Nanobody variants against an Arcicella TY-Chap domain protein

The target was the TY-Chap N-terminal domain-containing protein from Arcicella, or possibly one domain of it.

Target sequence: MNTALIKIAINKILKEGGDSNYFVIDITKDYYIQAASSKGAEDVFCEAVSNQYLSKESKLSEEQLAKLKQIGWNTPTENNVNFFIERPANNNAAIEALANFISTTISTVYSTDALSKESFQFHLA

Starting nanobody, numbered sequentially along the chain rather than by an antibody scheme: QLQLVESGGGLVQAGGSMRLSCAASRNIANFLVGWHRQAPGKQRELVAKIIGSYIYYADSVKGRFTISRDNTKNTVYLQMNSLKVEDTAVYYCAAWPLREKAEYWGQGTQVTVSS

Backbone model:
Amino acid sequence: MNTALIKIAINKILKEGGDSNYFVIDITKDYYIQAASSKGAEDVFCEAVSNQYLSKESKLSEEQLAKLKQIGWNTPTENNVNFFIERPANNNAAIEALANFISTTISTVYSTDALSKESFQFHLA
Amino acid sequence: QLQLVESGGGLVQAGGSMRLSCAASRNIANFLVGWHRQAPGKQRELVAKIIGSYIYYADSVKGRFTISRDNTKNTVYLQMNSLKVEDTAVYYCAAWPLREKAEYWGQGTQVTVSS
Repeated sequence: MNTALIKIAINKILKEGGDSNYFVIDITKDYYIQAASSKGAEDVFCEAVSNQYLSKESKLSEEQLAKLKQIGWNTPTENNVNFFIERPANNNAAIEALANFISTTISTVYSTDALSKESFQFHLA
Repeated sequence: QLQLVESGGGLVQAGGSMRLSCAASRNIANFLVGWHRQAPGKQRELVAKIIGSYIYYADSVKGRFTISRDNTKNTVYLQMNSLKVEDTAVYYCAAWPLREKAEYWGQGTQVTVSS
């Protein structure tokens, strides 16, 4: 289940590494979600790829863009070039809620439920 | 490949200000970019980092330093205000692509804060 893998990844960037922790979920070769934090932090900053970084063949449809906004992602701005959100992660319930939020995004926007451990890239420093 | 070139370092009096620039040879909007510094005889330490819109500062510089980026110029900045002698160090720009297992470092720029 995607949520379990995502929860493990969130815990890893909060509990291991150092001040420059992040992971990337490679949903497809073109689509990704990333999350950044620090060891011992209480928040996680997340981004979902925007059309600015996608090839013409991989552009998100107007329907997909609307779903990202509807789920709760902030739309890109001049200073925030991807879809973004910052969420609390200071307890297990908050971490579970964030994992569910990311899992829902993957299943509803990108129409896939097939993540594996190999979908995750970590930077722990 | 990615090249990073720091500029803007030099000599400044305590209490002064200085802005460092890190120019990248290509688009780094999807990179984690950080400023690190190394004082003589000390280990290199993280000063500030930016990934997308997420910004982190070391406690020693909070409220005095500001990291920012201009993606149209492929450049990341470090504005340093209220400089202290303790800020004297070589400042390095570093970048990590989000989807590549690589890390890139600049050559560094010297910042010297005199009392």

Every structure and every change in binding came from computation, not from measurement.

The first variant modified the binder through two replacements, L to I at position 32 in CDR1 and K to T at position 49 in CDR2, and its predicted affinity fell. L32 had rested against the target's Y22, while K49 had touched the target's D19 and S20 and hydrogen-bonded to its backbone at D19 and S37. The variant could not be placed reliably on the target, so there were no new contacts to compare, and neither replacement could be blamed alone. The starting design remained the running best.

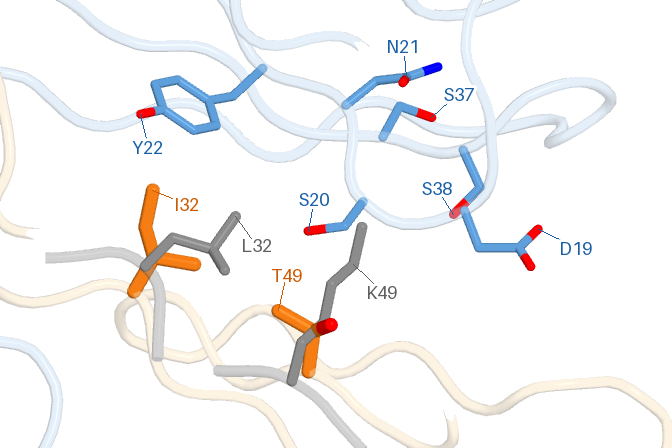
L to I at position 32 and K to T at position 49, with old side chains gray, new ones orange, and target residues including D19, S20, Y22 and S37 blue. Here and below, any dashes link polar atoms that lie close in one sampled model; a bond that most other predictions lack is treated as absent in the text.

The variant with N to D at position 27, in CDR1, was predicted to bind far more avidly than the running best. The asparagine had made no lasting contact, whereas the aspartate hydrogen-bonded to the target's Y53. A carboxylate is a good acceptor for a tyrosine hydroxyl, which may explain so large a gain with almost no change in size. D27 was carried forward.

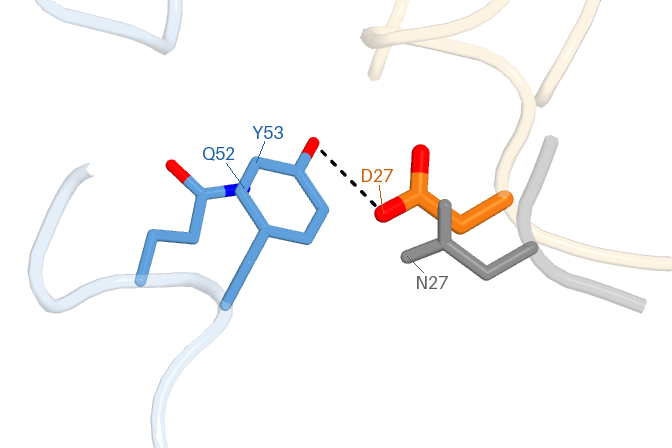
N to D at position 27, beside the target's Q52 and Y53.

For I to F at position 51 in CDR2, together with R to K at position 99 in CDR3, the computed verdict was a large setback. I51 had leaned on the target's F45, and the phenylalanine met Y22, Q34 and A36 instead. The lysine preserved arginine's salt bridge to the target's D26, but lost the hydrogen bond to the target's K29 backbone and the contact with its Y32. Either the bulkier ring or the missing guanidinium group could have been responsible, and both replacements were dropped.

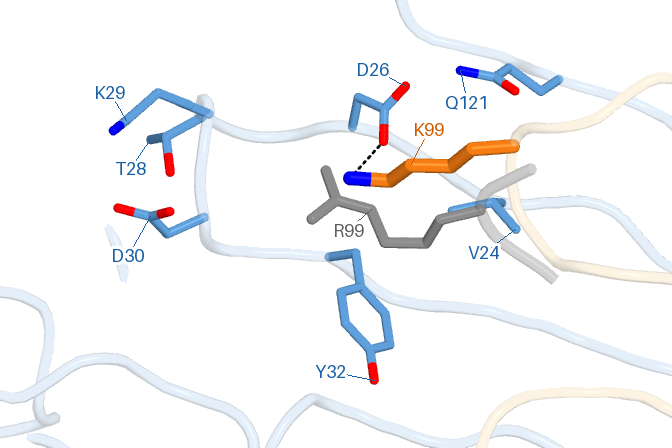
R to K at position 99, with target residues including D26, K29 and Y32.

A to Y at position 29 in CDR1, with S to L at position 53 in CDR2, rendered the binder less potent in the prediction. A29 had touched only the target's V81, while the tyrosine also reached E47, Y53, N80 and N82 and added hydrogen bonds. At position 53, hydrogen bonding to the target's N80 gave way to a backbone bond to its E47 and packing against N80 and F84. Elsewhere, the binder's N30 and K49 lost contacts and its Y54 gained some. The added contacts perhaps did not repay the disturbance to existing ones, and the running best stood.

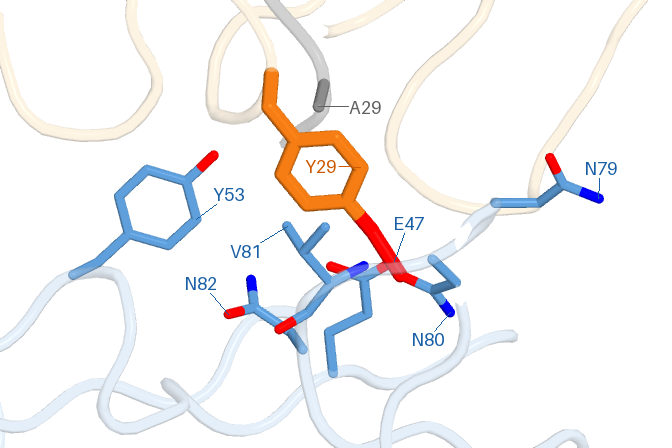
A to Y at position 29, among the target's E47, Y53, N80, V81 and N82.

With P to S at position 97, in CDR3, affinity was expected to stay about where it was. Both residues only grazed the target's Y22. The backbones of the binder's N30 and L98 gained hydrogen bonds to the target's Q34 and Y22 respectively, while L98 stopped packing against Q34. These shifts apparently brought no net benefit, and the variant was set aside.

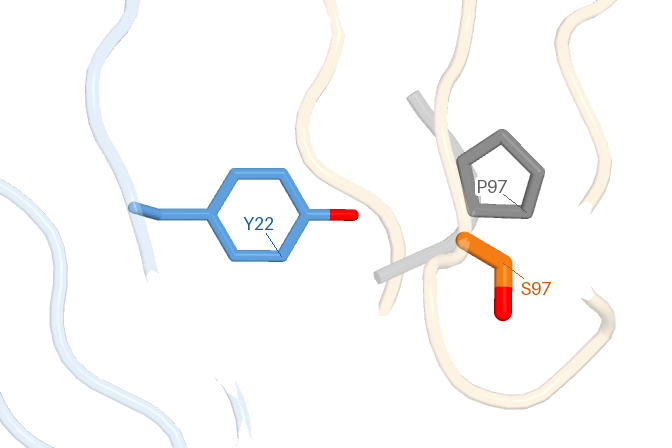
P to S at position 97, near the target's Y22.

The binder was next modified through R to G at position 99, and its predicted affinity fell steeply. No trustworthy model of the complex emerged. Arginine had paired with the target's D26, bonded to its K29 backbone and lain against its Y32, and glycine has no side chain for such work. Since this replacement came alone, it suggested that R99 was an anchor, and the arginine stayed.

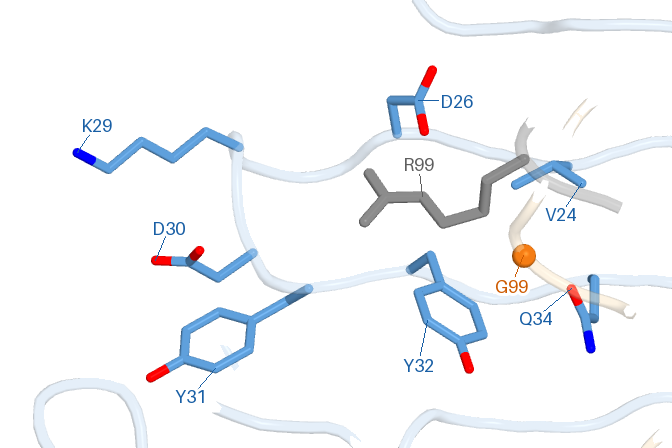
R to G at position 99, with the target's D26, K29, Y32 and their neighbours.

The variant combining D to L at position 27 with L to M at position 98, in CDR3, was predicted to bind less avidly than the running best. L27 touched the target's Y53 but could not form aspartate's hydrogen bond. M98 kept leucine's contacts with the target's Y22 and Q34 and added V24. Given the earlier gain from D27, the lost bond was a plausible cause, although the methionine was never tested alone. Neither replacement was kept.

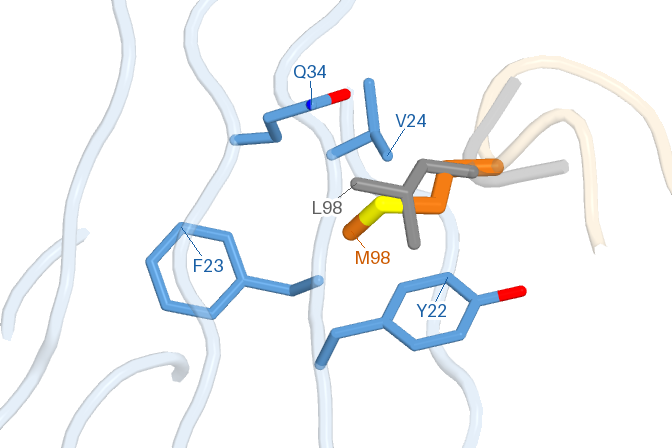
L to M at position 98, beside the target's Y22, F23, V24 and Q34.

P to F at position 97 amounted to a predicted setback. Despite its size, the ring only brushed the target's Y22, as proline had, while the binder's L98 shifted from the target's Q34 to F23 and V24. The contacts did not clearly explain the decline, and the running best was unchanged.

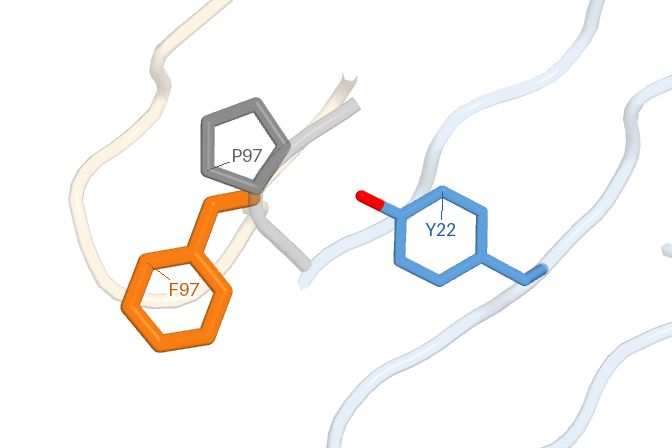
P to F at position 97, near the target's Y22.

L to G at position 98 left the binder, as modelled, neither more nor less potent. Leucine's packing against the target's Y22 and Q34 dwindled to faint contact with Y22 and V24. Meanwhile, the binder's N30 gained a backbone hydrogen bond to the target's Q34, and I51 reached the target's E47. Those gains may have compensated, or the leucine side chain may have contributed little in this design. L98 was retained.

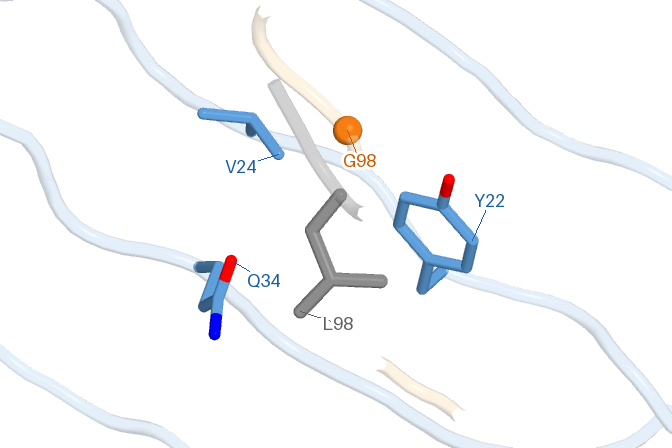
L to G at position 98, with the target's Y22, V24 and Q34.

With L to Y at position 32, affinity was expected to decrease sharply. The new tyrosine still met the target's Y22, and it also touched and hydrogen-bonded to the target's S20. However, the binder's D27 lost its bond to the target's Y53, and K49 no longer packed against the target's D19. The larger side chain probably nudged the binder out of register, giving up more than it gained. The leucine stayed.

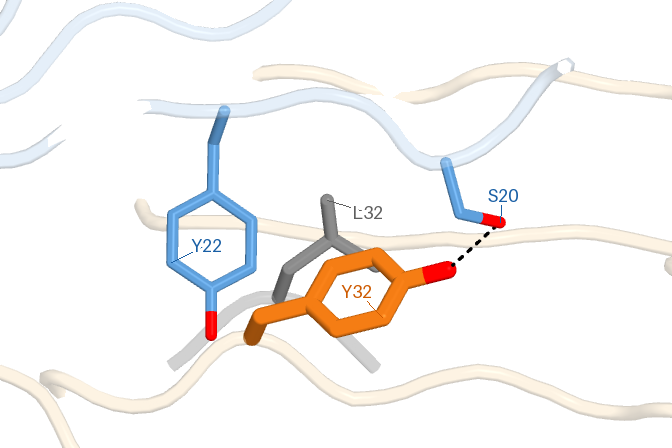
L to Y at binder position 32, beside the target's S20 and Y22.

Through I to L at position 51 and Y to W at position 54, the binder was modified in CDR2, and its predicted affinity rose. L51 kept the contact with the target's F45 and added E47. Where Y54 had lain against the target's F45 and E86, the tryptophan covered A36, S37 and F45. The binder's L46 and K49 let go of the target's D19, and K49 gained a hydrogen bond to its S20. A closer hydrophobic fit around F45 seemed a reasonable explanation, though the credit could not be divided. Both replacements entered the running best.

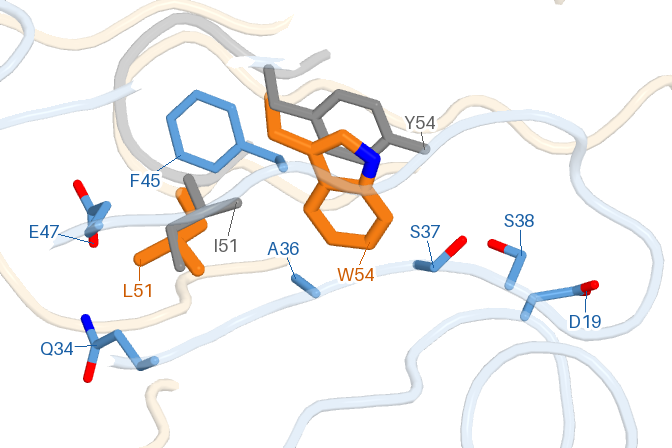
I to L at position 51 and Y to W at position 54, with target residues including A36, S37, F45 and E47.

The variant with L to V at position 51 was predicted to bind far less avidly than the running best. Leucine had reached the target's F45 and E47, but with valine the binder's placement was too uncertain to read contacts from. Valine is shorter than both leucine and isoleucine, so it may have been unable to fill that space. L51 was kept.

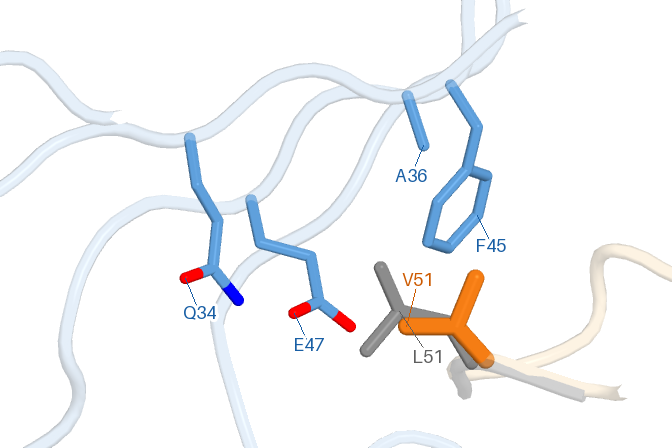
L to V at position 51, with the target's Q34, A36, F45 and E47.

P to S at position 97 came up again, now alongside L51 and W54, and the computed verdict was an improvement. Proline had no persistent contact here, and serine merely skimmed the target's Y22. Elsewhere, the binder's D27 settled against the target's Y53, L32 reached the target's H123, and the N30 backbone bonded to the target's Q34, although L51 and L98 each gave up some packing. Removing proline's constraint perhaps let the loops settle differently, which paid off only in this setting, since the same replacement had been neutral before. S97 was carried forward.

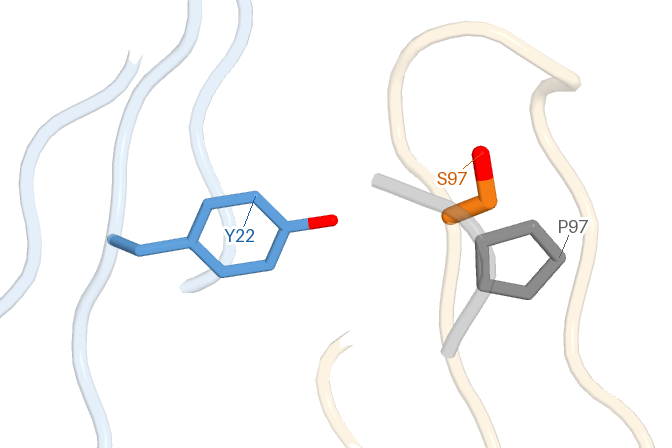
P to S at position 97, shown with the target's Y22.

L to F at position 98 rendered the binder far less potent in the prediction. By now, L98 nestled among the target's Y22, F23, V24, Q121, F122 and H123, with its backbone hydrogen-bonded to Y22 and Q121. Phenylalanine lost those bonds and touched only the target's Y22, V24 and Q34. The contacts just gained by the binder's D27, N30 and L32 also vanished. As glycine had been tolerated in an earlier design, excess bulk seemed a likelier cause than a strict need for leucine. The variant was discarded.

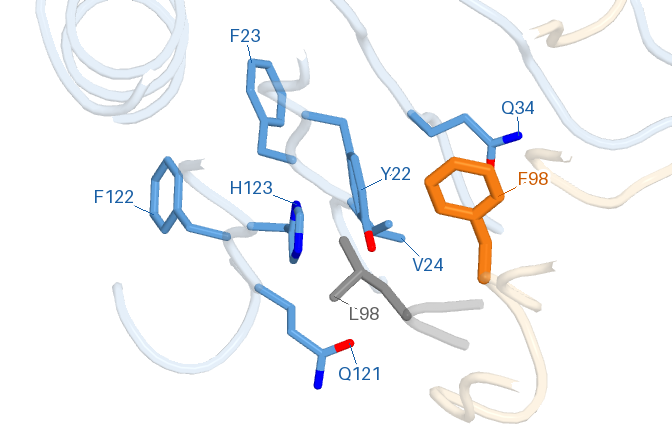
L to F at position 98, among target residues including Y22, V24, Q34, Q121 and H123.

With K to S at position 49, affinity was expected to increase. Lysine had pressed against the target's S20 and hydrogen-bonded to its S20 and H123, and serine kept only the bond to S20. Contacts alone did not account for the gain, though a short polar group may make that bond without the cost of immobilising and partly burying a long, charged chain. S49 joined the running best.

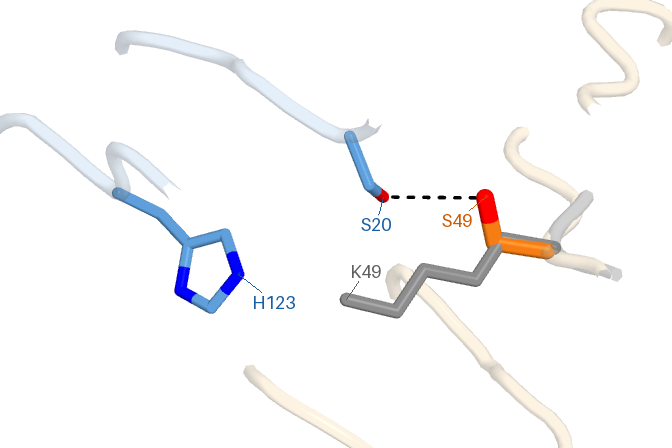
K to S at position 49, beside the target's S20 and H123.

The binder was then modified through S to D at position 97, and its predicted affinity fell. Aspartate, like serine, made only glancing contact with the target's Y22. The binder's R99 gained a hydrogen bond to the target's T28 backbone, but the L98 backbone lost its bond to the target's Q121. A charge without a partner may have unsettled the loop, and the serine stayed.

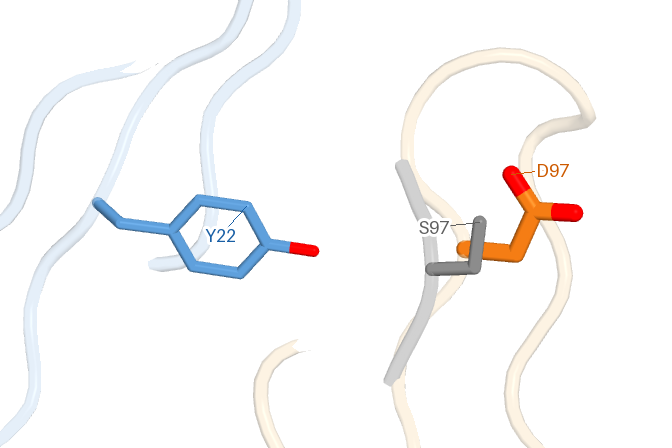
S to D at position 97, near the target's Y22.

The best design overall carried N to D at position 27, K to S at position 49, I to L at position 51, Y to W at position 54 and P to S at position 97. It was predicted to bind far better than the starting nanobody, and its interface was modelled with confidence.

Final sequence: QLQLVESGGGLVQAGGSMRLSCAASRDIANFLVGWHRQAPGKQRELVASILGSWIYYADSVKGRFTISRDNTKNTVYLQMNSLKVEDTAVYYCAAWSLREKAEYWGQGTQVTVSS

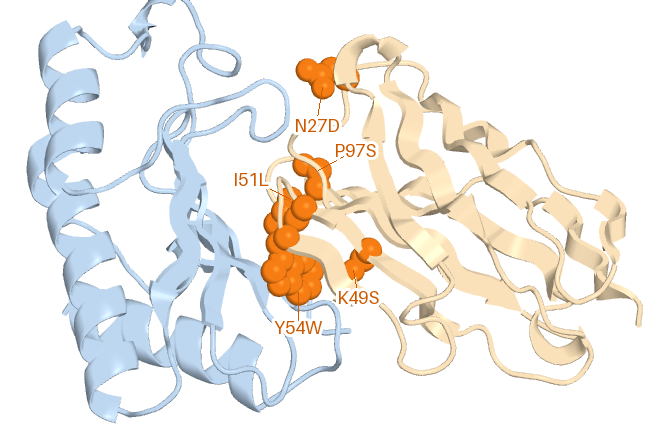
The whole final complex, with the target pale blue, the binder pale orange, and the side chains that differ from the start as orange spheres.

Taken together, the predictions favored a binder with polar anchors around a closely fitted hydrophobic centre. The anchors were an aspartate at position 27, accepting a hydrogen bond from the target's Y53, and an arginine at position 99, engaging the target's D26, Y32 and nearby backbone. Leucines at positions 32, 51 and 98 suited the target's strands around Y22, and tryptophan at position 54, favored jointly with L51, covered the target's A36 and F45. Small, uncharged serine was preferred at position 49 and, once L51 and W54 were present, at position 97.

The predictions argued against aromatic rings at binder positions 32, 97 and 98, a negative charge at 97, shortening to valine at 51, and removing the side chain at 99. They tended to favor side chains that left the rest of the interface well seated over those that simply touched more of the target.